# Fitting a minibinder to a bacterial nucleoid-associated protein

Our target is a bacterial nucleoid-associated protein: MFDKMKQMYQMKKLLEGMTSSEDYKGIKITVNGAMQVVSVQISPQARESKDLEKNMLKSINTAMLNIQKKMQKEMKSGNLNLPSM

Our starting minibinder has 92 residues: SLEEFKAALKHIKDLQKEVDRRTKGLPNLKAQFKKLLKLIENVVTALKEDVKRLKAEGTEESEKKIAEAYGKFGDVEALINVVAALLAVPNN

Folding the sequences together gives this model.
């Protein structure tokens, strides 16, 4: 039990340590491999856009897709250092 | 609840069935998904069995431990959803 929980939390920490940032129309979104948004930065120009909410949605969804692709690439190459079972 | 553990195990089993279909020709990817899902499955199974045993004891101490197990399950559930999202990424 404790060894399996330790391995699961090690895996969770590995995923949280992987990040990707996307800048779309002045909205910079940083996400991690656990599918968490860890930072949002909005330029003054982007804040004044009438399309702000639409651009935010696009930026978040793009960032999430890109971190998923990055993680799958790491898994395909065997570079993701998962805990041994 | 125990129903939440059962639902999670069903979700894991459904994902395990998808692995071979989604990872054709990609042996490293297939092995990584199988390893992830097995580790998660083992944790959910162990938490479920602990909750069953603790409910049968019926003490104030066991109720506290049940609450702790439900807290740990939240982390497991989030991880199942991450694996599901990764498995859904197109391999083209």
């Amino acid at each position: 039990m404790f060894d399996k929980m330790k391995q699961m939390y090690q895996m969770k920490k590995l995923l949280e340590g992987m990040t990707s940032s996307e800048d779309y129309k002045g909205i910079k979104i940083t996400v991690n491999g656990a599918m968490q948004v860890v930072s949002v930065q909005i330029s003054p120009q982007a804040r004044e856009s009438k399309d702000l909410e639409k651009n935010m949605l696009k930026s978040i969804n793009t960032a999430m897709l890109n971190i998923q692709k990055k993680m799958q690439k790491e898994m395909k190459s065997g570079n993701l250092n998962l805990p041994s079972m | 609840s125990l129903e939440e553990f059962k639902a999670a195990l069903k979700h894991i089993k459904d994902l395990q069935k998808e692995v071979d279909r989604r990872t054709k020709g990609l042996p490293n990817l297939k092995a990584q998904f199988k390893k992830l899902l097995k580790l998660i499955e083992n944790v959910v199974t162990a938490l479920k069995e602990d909750v069953k045993r603790l409910k049968a004891e019926g003490t104030e101490e066991s109720e506290k431990k049940i609450a702790e197990a439900y807290g740990k399950f939240g982390d497991v559930e989030a991880l199942i959803n991450v694996v599901a999202a990764l498995l859904a990424v197109p391999n083209n």

The site is rich in methionine. One helical stretch of the target offers Met5, Met8 and Met11, flanked by Lys4 and Lys12. Another offers Met71, Gln72, Met75 and Lys76, while loops add Met35, Leu82 and Met85. The binder meets this surface mainly with its second and third helices.

Every structure and binding effect I describe is predicted, and none is measured. Mutations are always in the binder, and three-letter names belong to the target unless I say otherwise. We compare each design with the baseline, the best one so far.

## Along the second helix

We begin with leucine 29 to alanine, valine 43 to aspartate and lysine 72 to isoleucine. These mutations compromise predicted affinity. The alanine no longer reaches Gln72, and the aspartate only grazes Lys4 and Met8, where valine was seated. The isoleucine adds Phe2, apparently too little compensation.

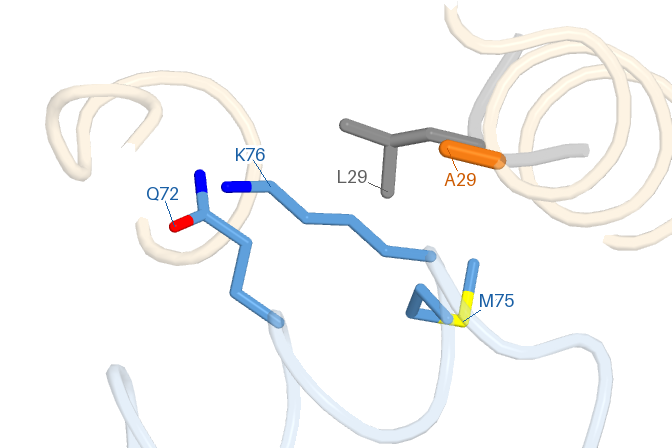
Leucine 29 to alanine beside Gln72, Met75 and Lys76, with the old side chain gray, the new one orange and target residues blue. The close-ups each come from a single predicted structure, whose polar contacts are dashed; the discussion ignores those that don't recur across predictions.

Next come glutamine 32 to methionine and isoleucine 40 to valine. If I had to sum up the prediction in a word, it'd be neutral. Methionine trades a hydrogen bond to the Leu80 backbone for packing against that residue, while valine eases away from Met11. We keep the baseline.

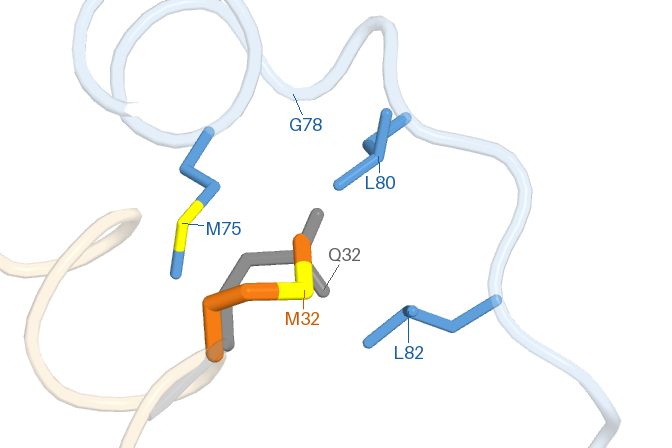
Glutamine 32 to methionine, near Met75, Leu80 and Leu82.

If the binder takes on glutamine 32 to leucine, leucine 39 to tryptophan and asparagine 42 to tyrosine, its engagement will likely be severely impaired. No reliable arrangement of the complex emerges, so I can only suggest that tryptophan is too bulky for leucine's place among Gln7, Met8 and Met85.

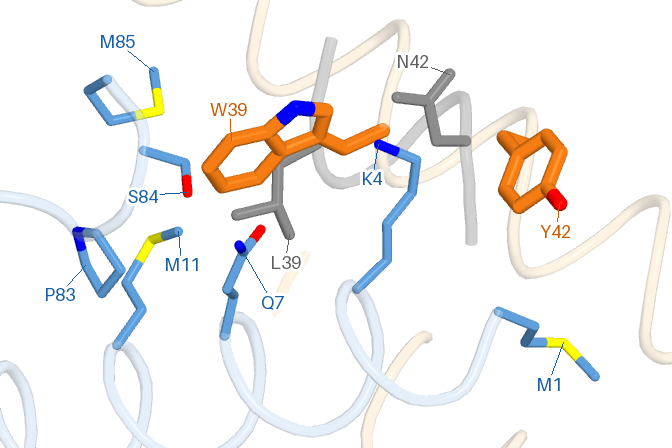
Leucine 39 to tryptophan and asparagine 42 to tyrosine, near Lys4, Gln7, Met11 and Met85.

## Across both helices

Now take valine 76 to alanine and leucine 86 to valine, in the third helix. The predicted effect on binding is strongly favorable. Alanine still touches Met8, while position 86 exchanges Met35 and Gln68 for packing against Gln72, keeping its backbone hydrogen bond there. The binder's Ala85 picks up Met35 and Gln68, and its Asp75 forms a salt bridge with Lys12. Perhaps smaller side chains let the helix settle better. This becomes the baseline.

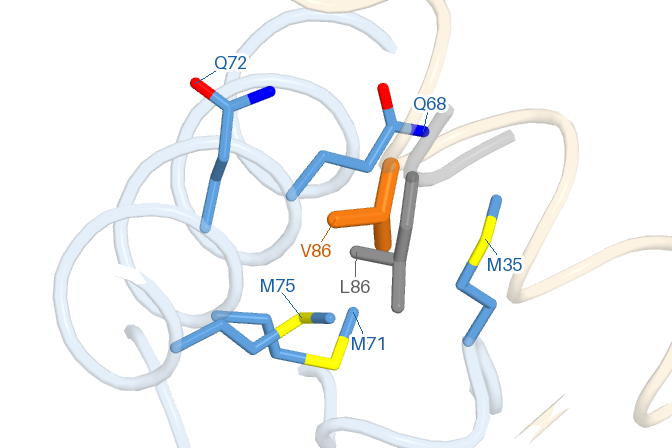
Leucine 86 to valine, among Met35, Gln68, Met71 and Gln72.

With leucine 39 to glutamate and valine 86 to isoleucine, the modelled interaction suffers badly. Isoleucine keeps valine's contacts. Glutamate pairs with Lys4 but gives up Gln7, Met8 and Met11, suggesting that a salt bridge is poor payment for lost nonpolar packing.

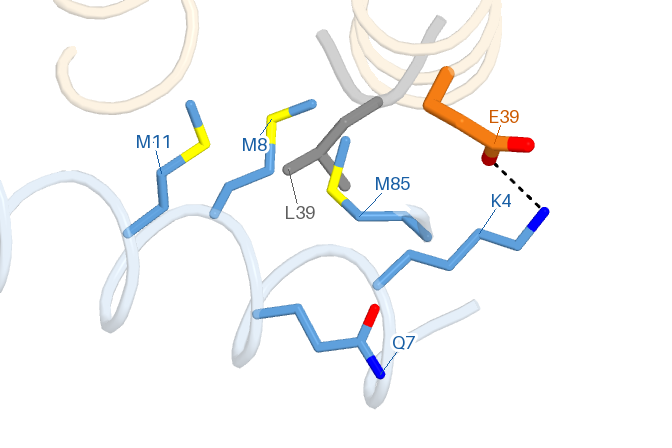
Leucine 39 to glutamate, with Lys4, Met8, Met11 and Met85.

Mutating leucine 39 to alanine and alanine 85 to valine compromises predicted affinity. Position 85 keeps the same partners. At 39, however, a lone methyl group only brushes Met11, probably leaving empty the space that leucine filled.

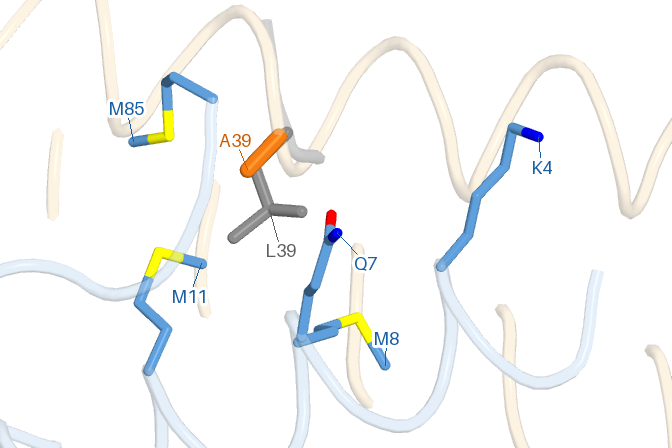
Leucine 39 to alanine, with Gln7, Met8, Met11 and Met85.

## Facing Lys4, Met8 and Met11

Consider leucine 36 to methionine, isoleucine 40 to leucine and alanine 46 to leucine. In a word, the prediction is better. Position 36 keeps its partners, 40 reaches Met8 as well as Met11, and 46 moves from Met1 to Lys4. Fuller nonpolar coverage may outweigh the loss of the Lys12 salt bridge, though I can't credit any single mutation. All three enter the baseline.

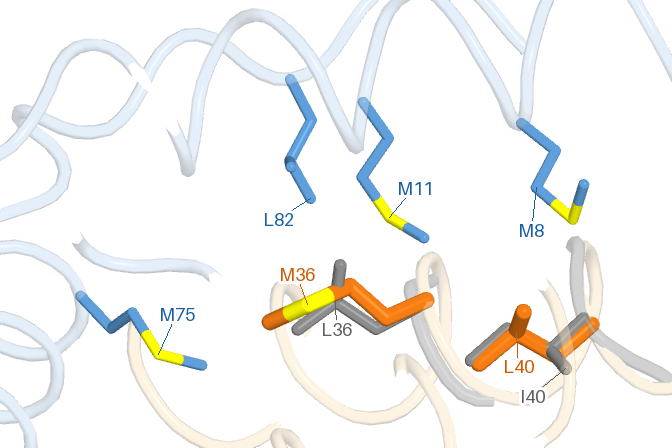
Leucine 36 to methionine and isoleucine 40 to leucine, beside Met8, Met11, Met75 and Leu82.

If we introduce lysine 35 to phenylalanine and leucine 39 to aspartate, engagement will likely be greatly impaired. Phenylalanine meets Ser84 instead of Leu82 and Met85. Aspartate, much like glutamate earlier, forms a salt bridge with Lys4 and abandons Gln7, Met8 and Met11.

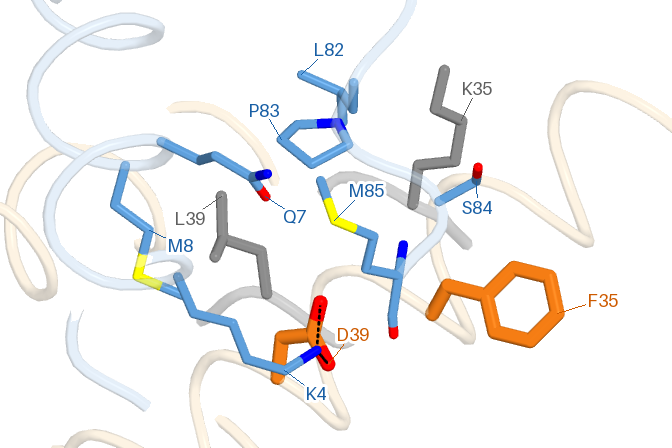
Leucine 39 to aspartate and lysine 35 to phenylalanine, near Lys4, Met8, Ser84 and Met85.

For leucine 29 to alanine with valine 43 to leucine, the computed effect on binding is detrimental. Alanine again loses Gln72. Position 43 keeps its partners, but the binder's Leu39 slips off Met11, so the extra bulk may disturb neighboring packing.

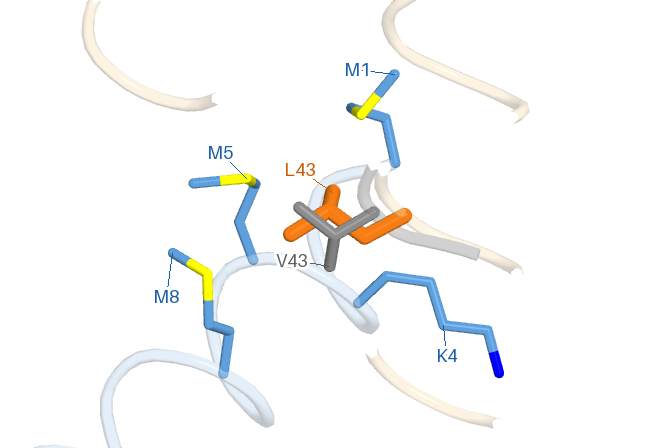
Valine 43 to leucine, beside Lys4, Met5 and Met8.

With asparagine 42 to tryptophan and valine 43 to asparagine, the predicted interaction is essentially unaffected. Position 42 still rests against Lys4. The new asparagine retains Met5 and Met8 and hydrogen bonds to the backbone of Lys4 and Met5, which may offset the cost of placing a polar group there. The baseline stands.

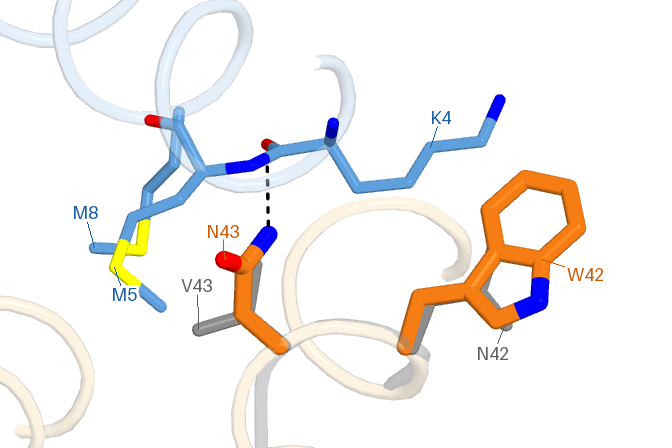
Valine 43 to asparagine and asparagine 42 to tryptophan, beside Lys4, Met5 and Met8.

## The third helix and its neighbors

Mutating aspartate 75 to glutamate and valine 86 to leucine lowers predicted affinity. Glutamate keeps the hydrogen bond to Tyr9 and adds a salt bridge with Lys12. But leucine loses valine's packing against Gln72, and the binder's Ala85 leaves Met35, consistent with position 86 preferring something compact.

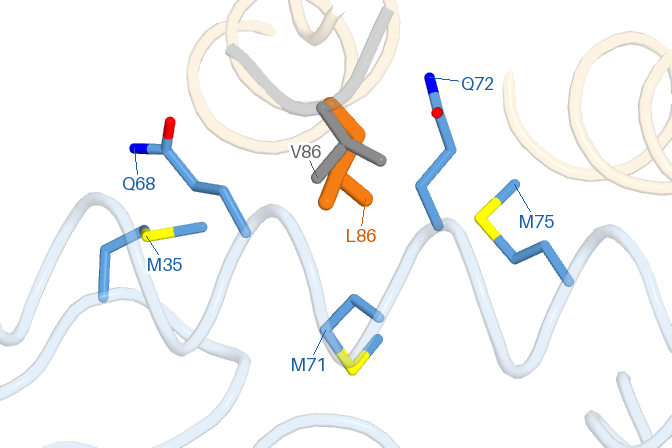
Valine 86 to leucine, among Met35, Gln68, Met71 and Gln72.

What about methionine 36 to valine and leucine 79 to isoleucine? My word for this prediction is worse. Isoleucine adds Met11 and Leu15, but the shorter valine loses Met75, and the binder's Gln32 and Lys35 stop packing against Leu82. Gains on one helix seem not to cover losses on the other.

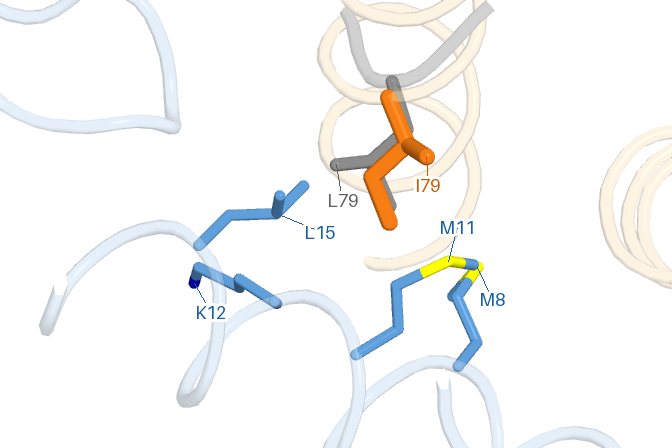
Leucine 79 to isoleucine, with Met8, Met11, Lys12 and Leu15.

If the binder takes on leucine 39 to aspartate, valine 43 to methionine and lysine 72 to isoleucine, its engagement will likely be sharply impaired. Of leucine's partners, aspartate retains only Met85. Methionine exchanges Met5 for Met1, and position 72 stays on Met5. I suspect position 39 most.

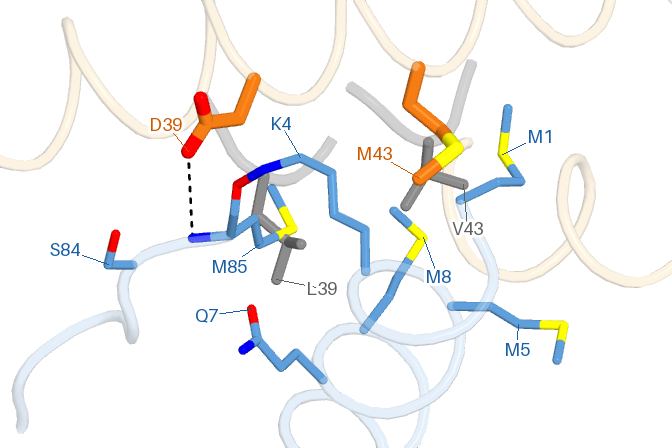
Leucine 39 to aspartate and valine 43 to methionine, near Met1, Lys4, Met8 and Met85.

Now we combine leucine 39 to lysine, leucine 47 to arginine and leucine 79 to glutamate. The expected effect on binding is strongly detrimental. The binder cannot be placed with confidence, leaving no new contacts to read. Each leucine lay against methionine, where a charge is plausibly unwelcome.

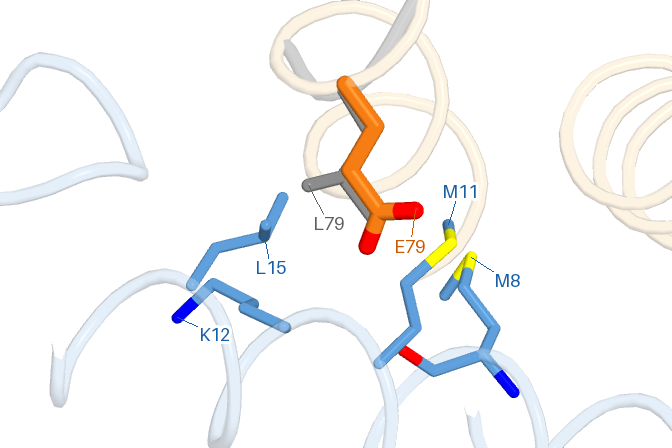
Leucine 79 to glutamate, laid onto the baseline's pose beside Met8, Met11, Lys12 and Leu15.

With phenylalanine 33 to methionine and aspartate 75 to methionine, the modelled interaction is about unchanged. Position 33 still meets the target's Met75. The binder's new Met75 gives up the Tyr9 hydrogen bond but lies against Met8, Tyr9 and Lys12, possibly an even trade. Neither mutation is kept.

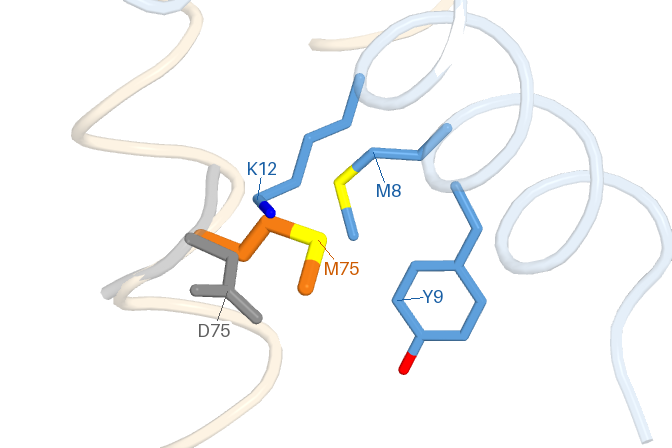
Aspartate 75 to methionine, beside Met8, Tyr9 and Lys12.

## Around Lys76 and back to Met8

Mutating glutamine 32 to tyrosine, asparagine 42 to tyrosine and asparagine 91 to glutamine leaves predicted affinity about level. Position 32 adds a hydrogen bond to the Gly78 backbone, 42 stays on Lys4, and 91, in a loop, bonds to Lys76 through its side chain instead of its backbone. The added contacts bring no evident gain, and the baseline stays.

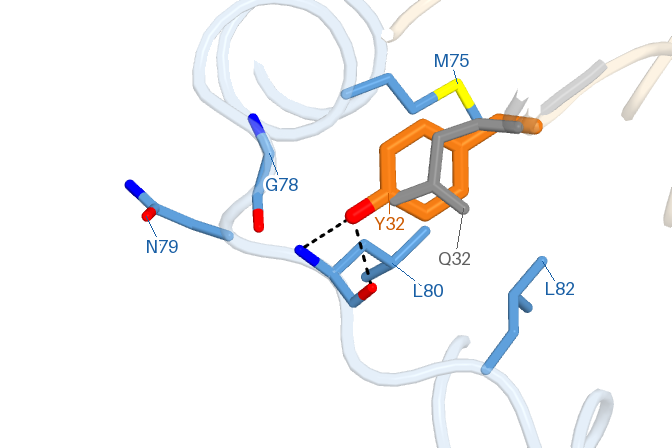
Glutamine 32 to tyrosine, near Met75, Gly78, Leu80 and Leu82.

Take valine 43 to leucine, alanine 76 to leucine and asparagine 91 to glutamate. Summed up in a word, the prediction is worse. Position 76 meets Met8 more fully and glutamate forms a salt bridge with Lys76. Yet position 43 loses Lys4, and the binder's Leu39 and Leu40 both lose Met8, as though the larger side chains crowd them out.

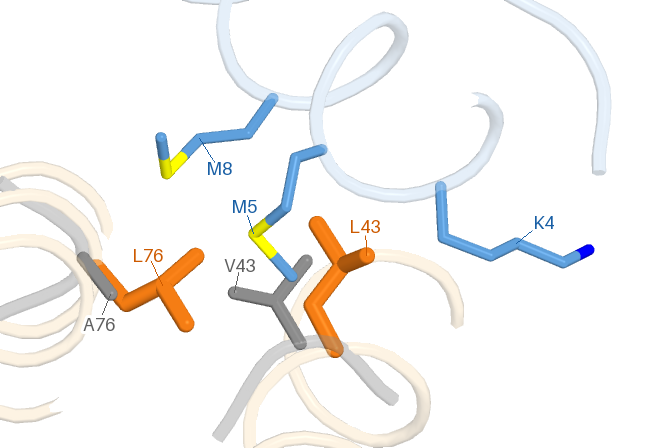
Valine 43 to leucine and alanine 76 to leucine, with Lys4, Met5 and Met8.

## The whole interface

The best design overall combines valine 76 to alanine and leucine 86 to valine with leucine 36 to methionine, isoleucine 40 to leucine and alanine 46 to leucine. Its predicted binding is far better than the start's, and its interface is modelled with confidence.

Here is its sequence: SLEEFKAALKHIKDLQKEVDRRTKGLPNLKAQFKKMLKLLENVVTLLKEDVKRLKAEGTEESEKKIAEAYGKFGDAEALINVVAAVLAVPNN

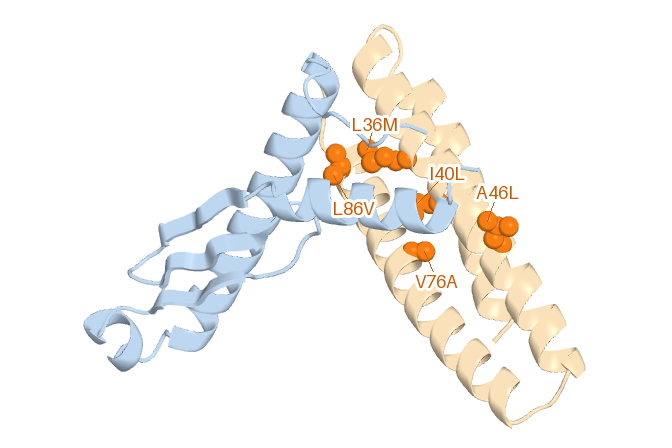
The whole final complex, with the target pale blue, the binder pale orange and side chains that differ from the start as orange spheres.

So what does this target want? Because mutations came in groups, each preference is an inference. On the binder's second helix, the predictions favor a nonpolar face built around its Leu39, since every design replacing that residue fares worse. Leucine at 29 and methionine at 36 cover the target's Met75, while leucine at 40 spans Met8 and Met11.

On the third helix, they favor compact side chains, alanine at 76 and valine at 86, with leucine at 79. Position 43 suits valine and tolerates asparagine, while 32, 33, 42 and 75 allow some variety.

The predictions argue against charge or a large size change at 39, extra bulk at 43, and shortening 29 or 36. Above all, they favor keeping the target's methionines covered, even when a salt bridge is on offer in exchange.